# Editing a minibinder against the bacterial RQC P-site tRNA stabilizing factor

The target is the bacterial RQC P-site tRNA stabilizing factor: MRLDYFLKLSRLVKRRPLAKEMCDKQLVQVNDQAAKAGKELRVGDIVALKFRHRRLKVRVEQLPERTIAKEAVAALYTVLEDIQEHEDDLTW

The starting design is a 90-residue helical minibinder: GLKKLENLYEEALDAVAKKDKKKALKLYKNFEKEIENNIEEVIVDGYYPYKYEFGDDDKSDEEILKFVIKEVVSMREELEEELEELLEEQ

This is the structural model for those sequences.
């Protein structure tokens, strides 16, 4: 599954163009490396997201092929870190 | 506005996931109606969230509005694809 599609499907990012924009700005890492929107994910991959005031790290648990029901979204990943940060303090 | 459009988009995708063809089609029709009747309001509603949420100080107002349009088009294209797939099942 492409990284950008996973981010949209999991609701971690609102929509796919936004997920691609974040990847283009190197705000998304897979296994501690900046990743392109088209990176193929595998179950167990660690995805890190850098938002303006939040840093989020998740482990991929499932990679369904199609859109899923709202109540099933939480099963797609496990949150490993969820840190609120001031923009000036953000590091990788 | 954009929030109503986003809610219709999310509800339509949920209906597709649940194989509810009638509900998915109704929500898609409402999504298209919101675009057709309110596109200028939708685009303007999206300006400030995209400008401030992602902090791109180098983008002009026109570039930000173009990005909002891209987001709306992406939602529409995804719904159309998902509905076509759902309706072609058996």
């Amino acid at each position: 599954m492409r990284l950008d599609y996973f981010l949209k499907l999991s609701r971690l990012v609102k929509r796919r163009p936004l997920a691609k924009e974040m990847c283009d700005k190197q705000l998304v890492q897979v296994n501690d490396q900046a990743a392109k929107a088209g990176k193929e994910l595998r179950v167990g991959d660690i995805v890190a997201l850098k938002f303006r005031h939040r840093r989020l790290k998740v482990r991929v648990e499932q990679l369904p092929e199609r859109t899923i029901a709202k109540e099933a979204v939480a099963a797609l990943y496990t949150v490993l870190e969820d840190i609120q940060e001031h923009e000036d303090d953000l590091t990788w | 506005g954009l929030k109503k459009l986003e809610n219709l988009y999310e509800e339509a995708l949920d209906a597709v996931a649940k194989k509810d063809k009638k509900k998915a089609l109704k929500l898609y029709k409402n999504f298209e109606k919101e675009i057709e009747n309110n596109i200028e309001e939708v685009i303007v509603d999206g300006y400030y969230p995209y400008k401030y949420e992602f902090g791109d100080d180098d983008k002009s107002d026109e570039e930000i509005l173009k990005f909002v349009i891209k987001e709306v088009v992406s939602m529409r294209e995804e719904l159309e694809e998902e509905l076509e797939e759902l309706l072609e099942e058996q």

The site is rich in basic residues. In the starting complex, binder helix 1 lies along target T67 to K70 and also reaches target R15. Helix 2 meets target L18 and R52, and the following loop pairs charges with target E21 and K25. Helix 3 covers target P17 and forms salt bridges with target K8 and R15. All structures and binding effects here are computed, not measured.

## Round 1: E53->Q

With E53->Q, predicted binding improves. The glutamate in binder helix 2 only grazes target R52, whereas glutamine rests against target F51 and hydrogen-bonds to the R52 backbone. An amide can donate a hydrogen bond where a carboxylate cannot, which may explain the gain. Nearby, binder Y50 switches its hydrogen bond from target R15 to E21. The edit is kept.

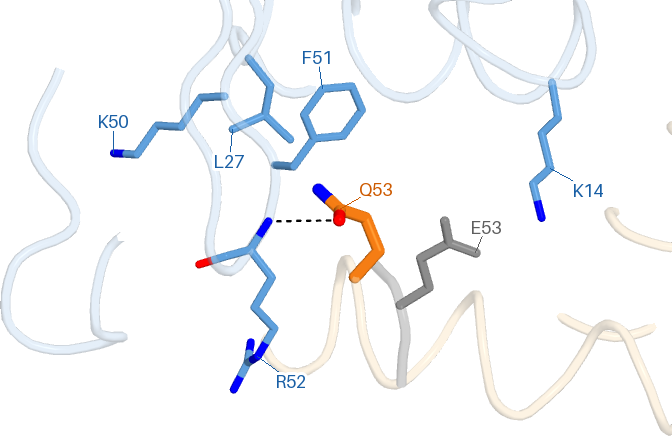
E53->Q, with the old side chain gray, the new one orange, and target residues including K50, F51 and R52 blue. These views use one predicted model apiece and draw its polar contacts as dashes; the description keeps to bonds found in a majority of the models.

## Round 2: L13->F

Carrying L13->F, the binder is expected to be weaker than the best design so far. The helix 1 leucine just brushes target K8 and T67, and phenylalanine presses against both. However, binder D57 loses its salt bridge to target K25, and binder Y50 its packing against target E21. The ring may gain local contact by shifting the rest of the interface. L13 stays.

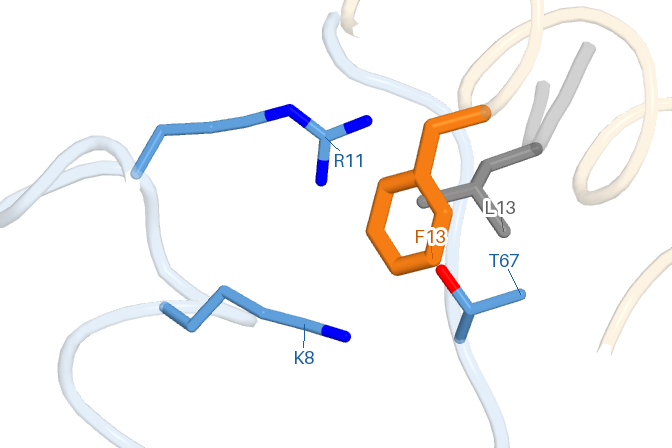
L13->F beside target K8, R11 and T67.

## Round 3: L13->Y

L13->Y gives a much worse predicted binder. The leucine's light contact with target K8 and T67 gives way to a complex that cannot be placed reliably. Since both aromatic replacements fare badly, I suspect there is little room here, and leucine remains.

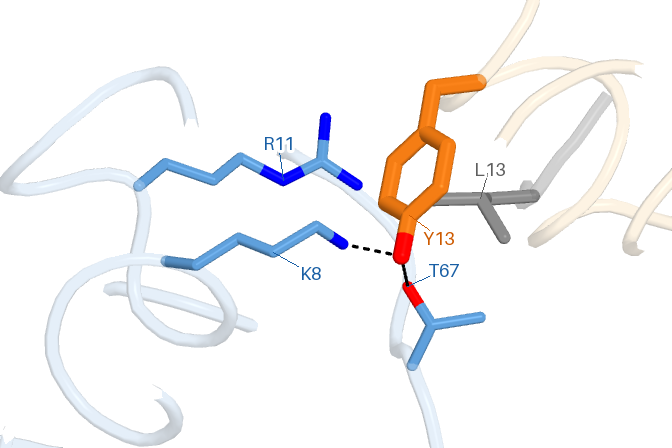
L13->Y beside target K8, R11 and T67.

## Round 4: E71->D

Modelling E71->D in binder helix 3 suggests essentially unchanged binding. Aspartate keeps the salt bridge and packing with target R15 but no longer reaches target P17. The charge therefore seems to matter more than the length of the side chain. The binder keeps E71.

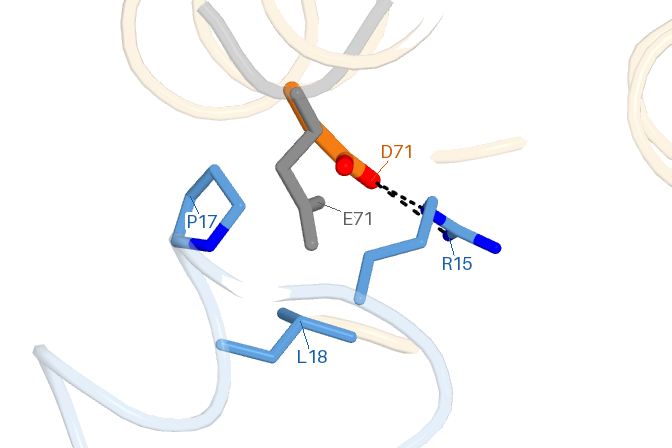
Binder E71->D with target R15, P17 and L18.

## Round 5: Y9->Q + E71->K

The Y9->Q + E71->K variant is severely impaired in predicted binding. Beforehand, Y9 in binder helix 1 skims target K8 and K14, while binder E71 pairs with target R15; afterwards, no dependable binding mode emerges. A lysine facing that arginine is plausibly repulsive, though its effect cannot be separated from losing the tyrosine. Neither edit is kept.

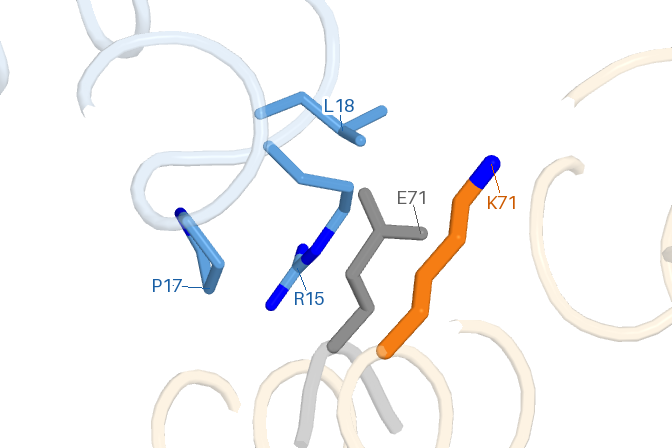
Binder E71->K with target R15, P17 and L18.

## Round 6: D14->W

D14->W makes predicted binding far weaker. Although it sits near the like charge of target E71, this helix 1 aspartate lies against target K70 and hydrogen-bonds to its backbone. Tryptophan leaves the docking uncertain, probably because a bulky ring cannot reproduce that close polar fit. D14 stays.

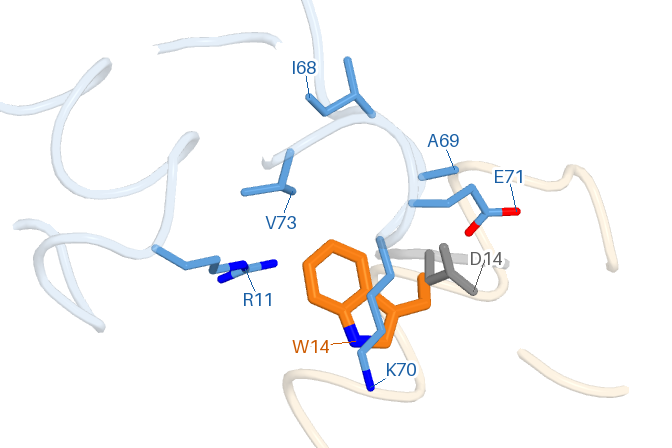
D14->W near target I68, A69, K70 and E71.

## Round 7: F54->K

With F54->K, computed binding worsens sharply. F54 in binder helix 2 nestles among target L18, E21, M22, K25 and L27, and the lysine variant has no trustworthy bound structure. The likely cost is replacing a ring with a charge on a largely nonpolar patch. F54 is retained.

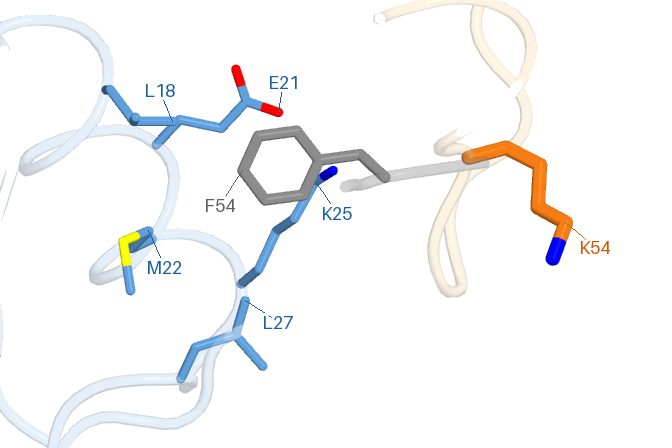
F54->K among target L18, E21, M22, K25 and L27.

## Round 8: Y52->D + K59->N

Carrying Y52->D + K59->N, the binder is predicted to be far weaker than the best design so far. Binder Y52 leans on target R52 and H53 and hydrogen-bonds to both, while K59 in the binder loop forms a salt bridge with target E21. The new complex is too uncertain to read. Either edit could be responsible, and both are dropped.

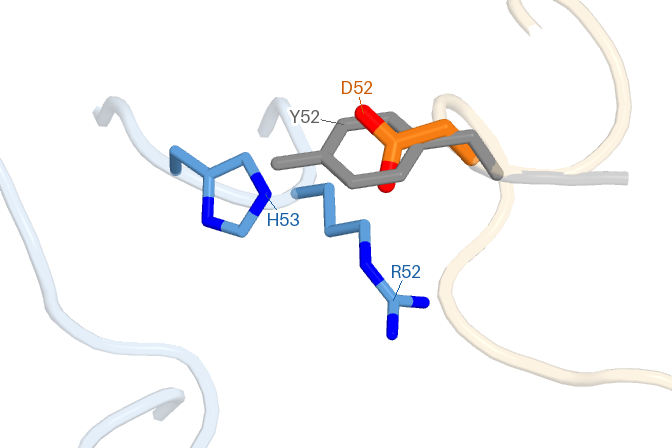
Y52->D beside target R52 and H53.

## Round 9: E10->Y

E10->Y yields a better predicted binder. The helix 1 glutamate hardly reaches target R11, but tyrosine lies against target R11 and K14 and hydrogen-bonds to the K14 backbone. Binder E6 also gains contact with target K14. Arginine and lysine have long aliphatic stems, and covering them seems more useful here than offering a loosely placed opposite charge. Y10 is carried forward with Q53.

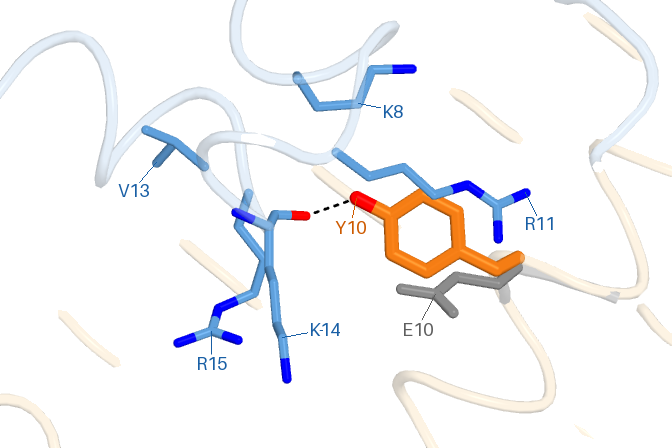
E10->Y with target K8, R11, V13, K14 and R15.

## Round 10: N7->D + P49->F

Modelling N7->D + P49->F suggests much better binding. In binder helix 2, proline makes no lasting target contact, whereas phenylalanine settles onto target L18. Binder L2 also picks up target R15. Binder position 7 stays off the target with either side chain. The new hydrophobic contact is the more obvious explanation, but added negative charge could also help near a basic surface, and this round cannot divide the credit. Both edits are kept.

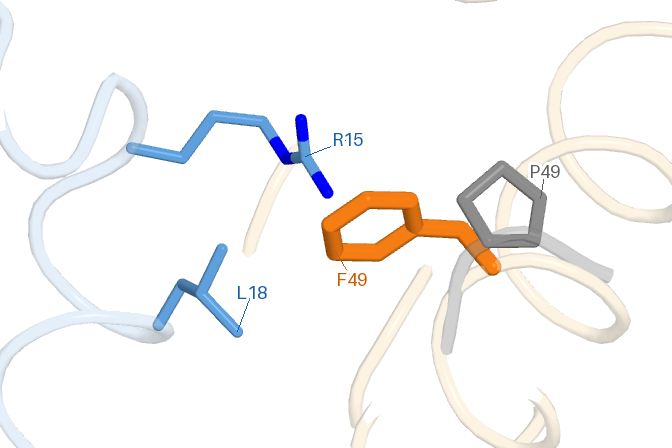
P49->F beside target R15 and L18.

## Round 11: F49->D

The F49->D variant is impaired in computed binding. Aspartate trades the contact with target L18 for a salt bridge to target R15, and binder D57 loses its packing against target K25. Because binder D7 is still present, this supports a contribution from the phenylalanine itself: covering the leucine appears to be worth more than another ion pair. F49 stays.

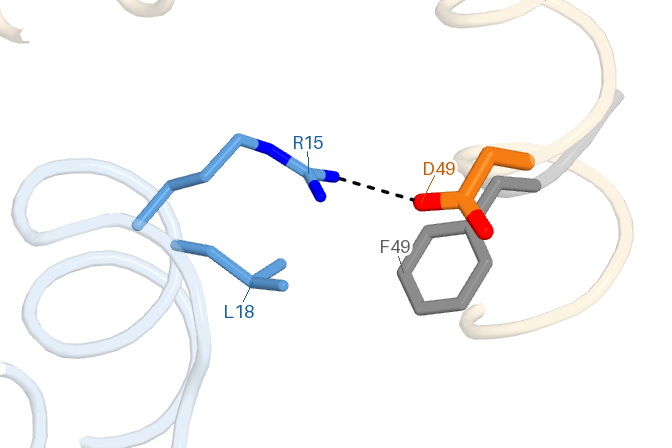
F49->D beside target R15 and L18.

## Round 12: Y9->T

Y9->T makes predicted binding weaker. In the best design so far, binder Y9 lies along target K8 and hydrogen-bonds to it. Threonine, presumably too short, holds no persistent contact. Binder Y50 also lets go of target E21, and new contacts elsewhere, including binder F49 with target W92, apparently do not compensate. Y9 remains.

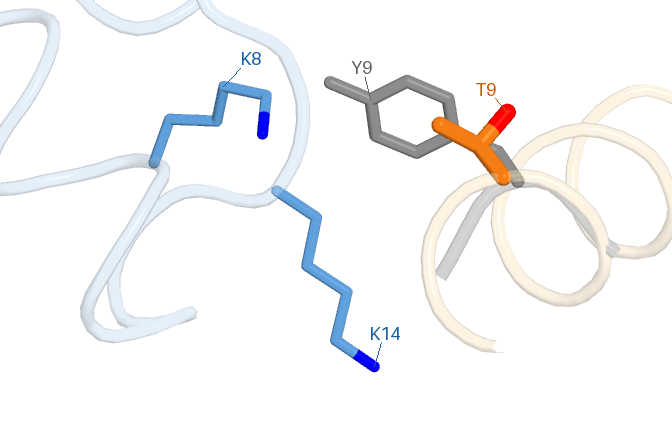
Y9->T near target K8 and K14.

## Round 13: F54->L + F67->L

With F54->L + F67->L, predicted binding falls steeply. Binder L54 still touches target M22 and L27 but gives up L18, E21 and K25. In helix 3, binder L67 keeps target E21 and loses P17. Both positions remain hydrophobic, so the loss probably reflects smaller size and different shape, though neither edit can be blamed alone. Both phenylalanines stay.

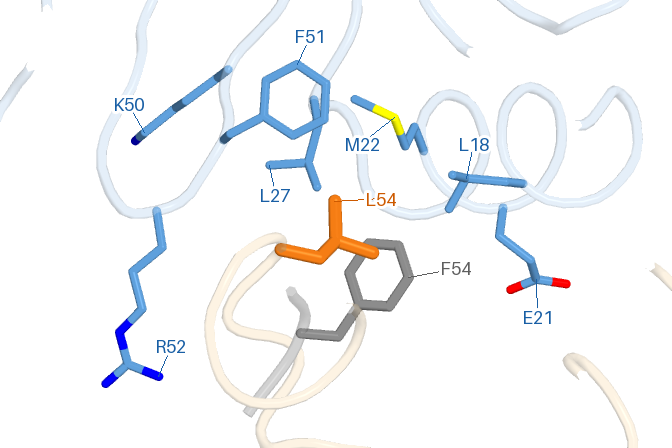
F54->L with target residues including L18, E21, M22 and L27.

## Round 14: Y52->T

Carrying Y52->T, the binder is expected to bind about as well as the best design so far. The tyrosine's packing and hydrogen bond with target H53 disappear, and the threonine's backbone hydrogen-bonds to target R52. The ring thus looks dispensable, which suggests that the trouble in round 8 comes from introducing aspartate, losing binder K59, or both. Y52 is retained.

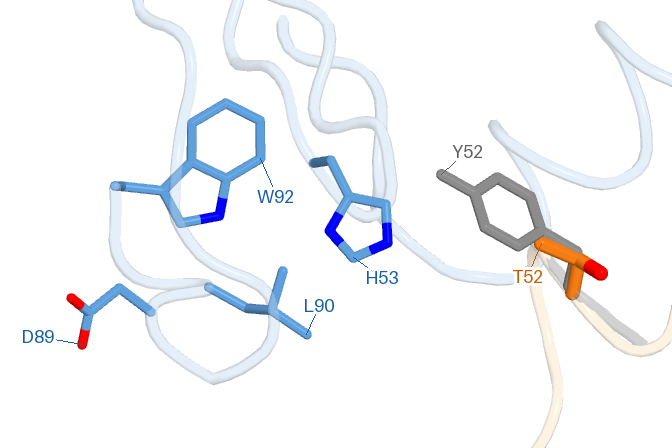
Y52->T with target H53, D89, L90 and W92.

## Round 15: F54->Y

F54->Y produces a far worse predicted binder. Tyrosine keeps most of the ring's partners but loses target M22, and binder D57 no longer rests against target K25. These modest changes do not fully explain so large a drop. My inference is that the patch accommodates a hydroxyl poorly, through crowding or the cost of shedding its water. F54 stays.

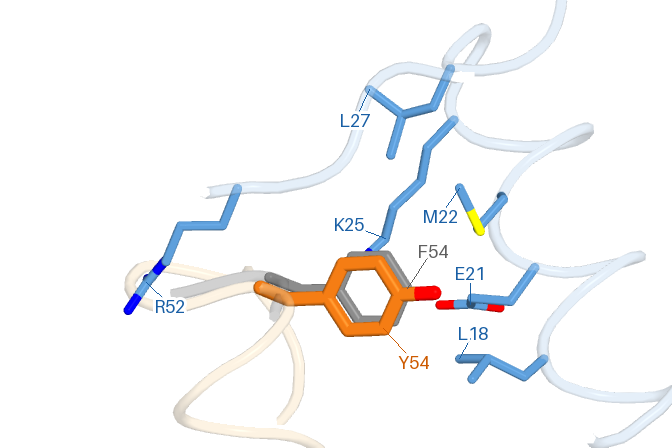
F54->Y with target residues including L18, E21, M22, K25 and L27.

## Round 16: E71->S + E89->Q

Modelling E71->S + E89->Q suggests poorer binding. Binder S71 offers target R15 only a hydrogen bond in place of a salt bridge, and no longer touches target P17. Near the binder's C terminus, Q89 loses the glutamate's salt bridge to target R66. Weaker charge pairing is a reasonable explanation, with each edit's share unknown. Neither is kept.

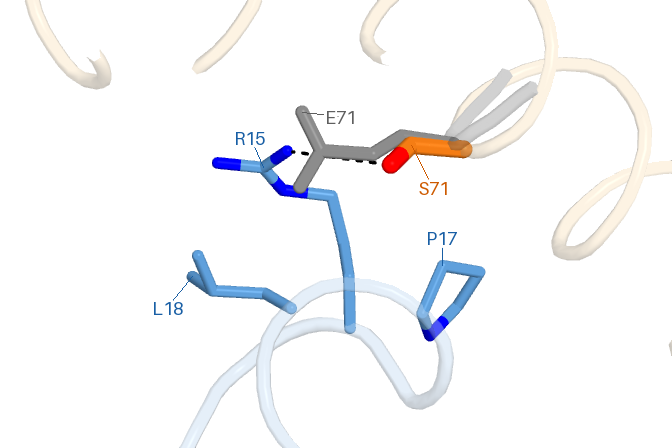
Binder E71->S with target R15, P17 and L18.

## Round 17: Q53->R

The Q53->R variant is impaired in predicted binding. By now binder Q53 only brushes target M22, K50, F51 and R52, and arginine retains just a glancing contact with R52. Binder Y50 moves from target E21 to R15 and L18, while binder Y52 loses its packing against target H53. A positive charge near target K50 and R52 may unsettle this stretch of helix 2. Q53 stays.

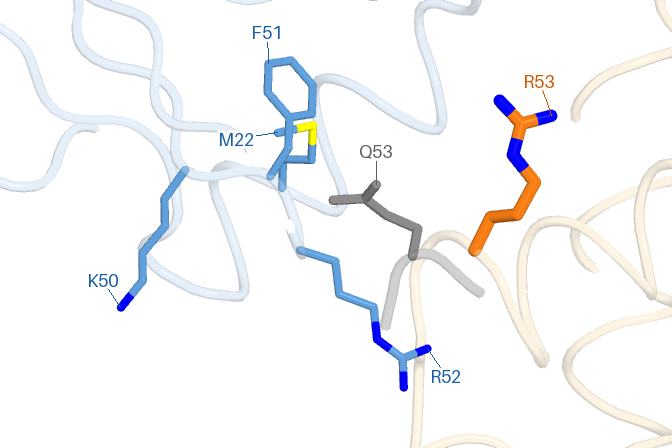
Q53->R near target M22, K50, F51 and R52.

## The final design: N7->D + E10->Y + P49->F + E53->Q

The best design overall comes from round 10: GLKKLEDLYYEALDAVAKKDKKKALKLYKNFEKEIENNIEEVIVDGYYFYKYQFGDDDKSDEEILKFVIKEVVSMREELEEELEELLEEQ

It is predicted to bind far better than the starting design, and its interface is modelled with confidence.

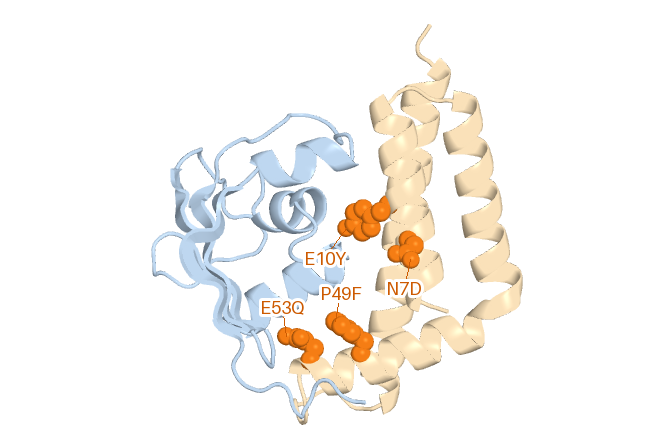
The final complex, with the target pale blue, the binder pale orange, and the side chains changed from the start as orange spheres.

## What this target wants from a binder

The predictions favor phenylalanines over the target helix running from P17 to K25. Binder F54 occupies the patch around target L18, M22 and L27, where lysine and even tyrosine are very costly. Binder F49 covers target L18 and does better than aspartate. Binder F67 covers target P17, although it is only tested together with F54.

Along binder helix 1, they favor tyrosines at 9 and 10, which combine hydrogen bonds with packing against target K8, R11 and K14. Rings are not welcome everywhere: binder position 13 prefers leucine to phenylalanine or tyrosine, and position 14 prefers aspartate to tryptophan.

Around these contacts, the predictions favor an acid of either length at binder 71, facing target R15, and neutral glutamine over glutamate or arginine at binder 53. Binder 52 accepts tyrosine or threonine. The salt bridges from binder K59 to target E21 and from binder E89 to target R66 look worth preserving, and lysine at binder 71 worth avoiding, though that evidence comes only from paired edits.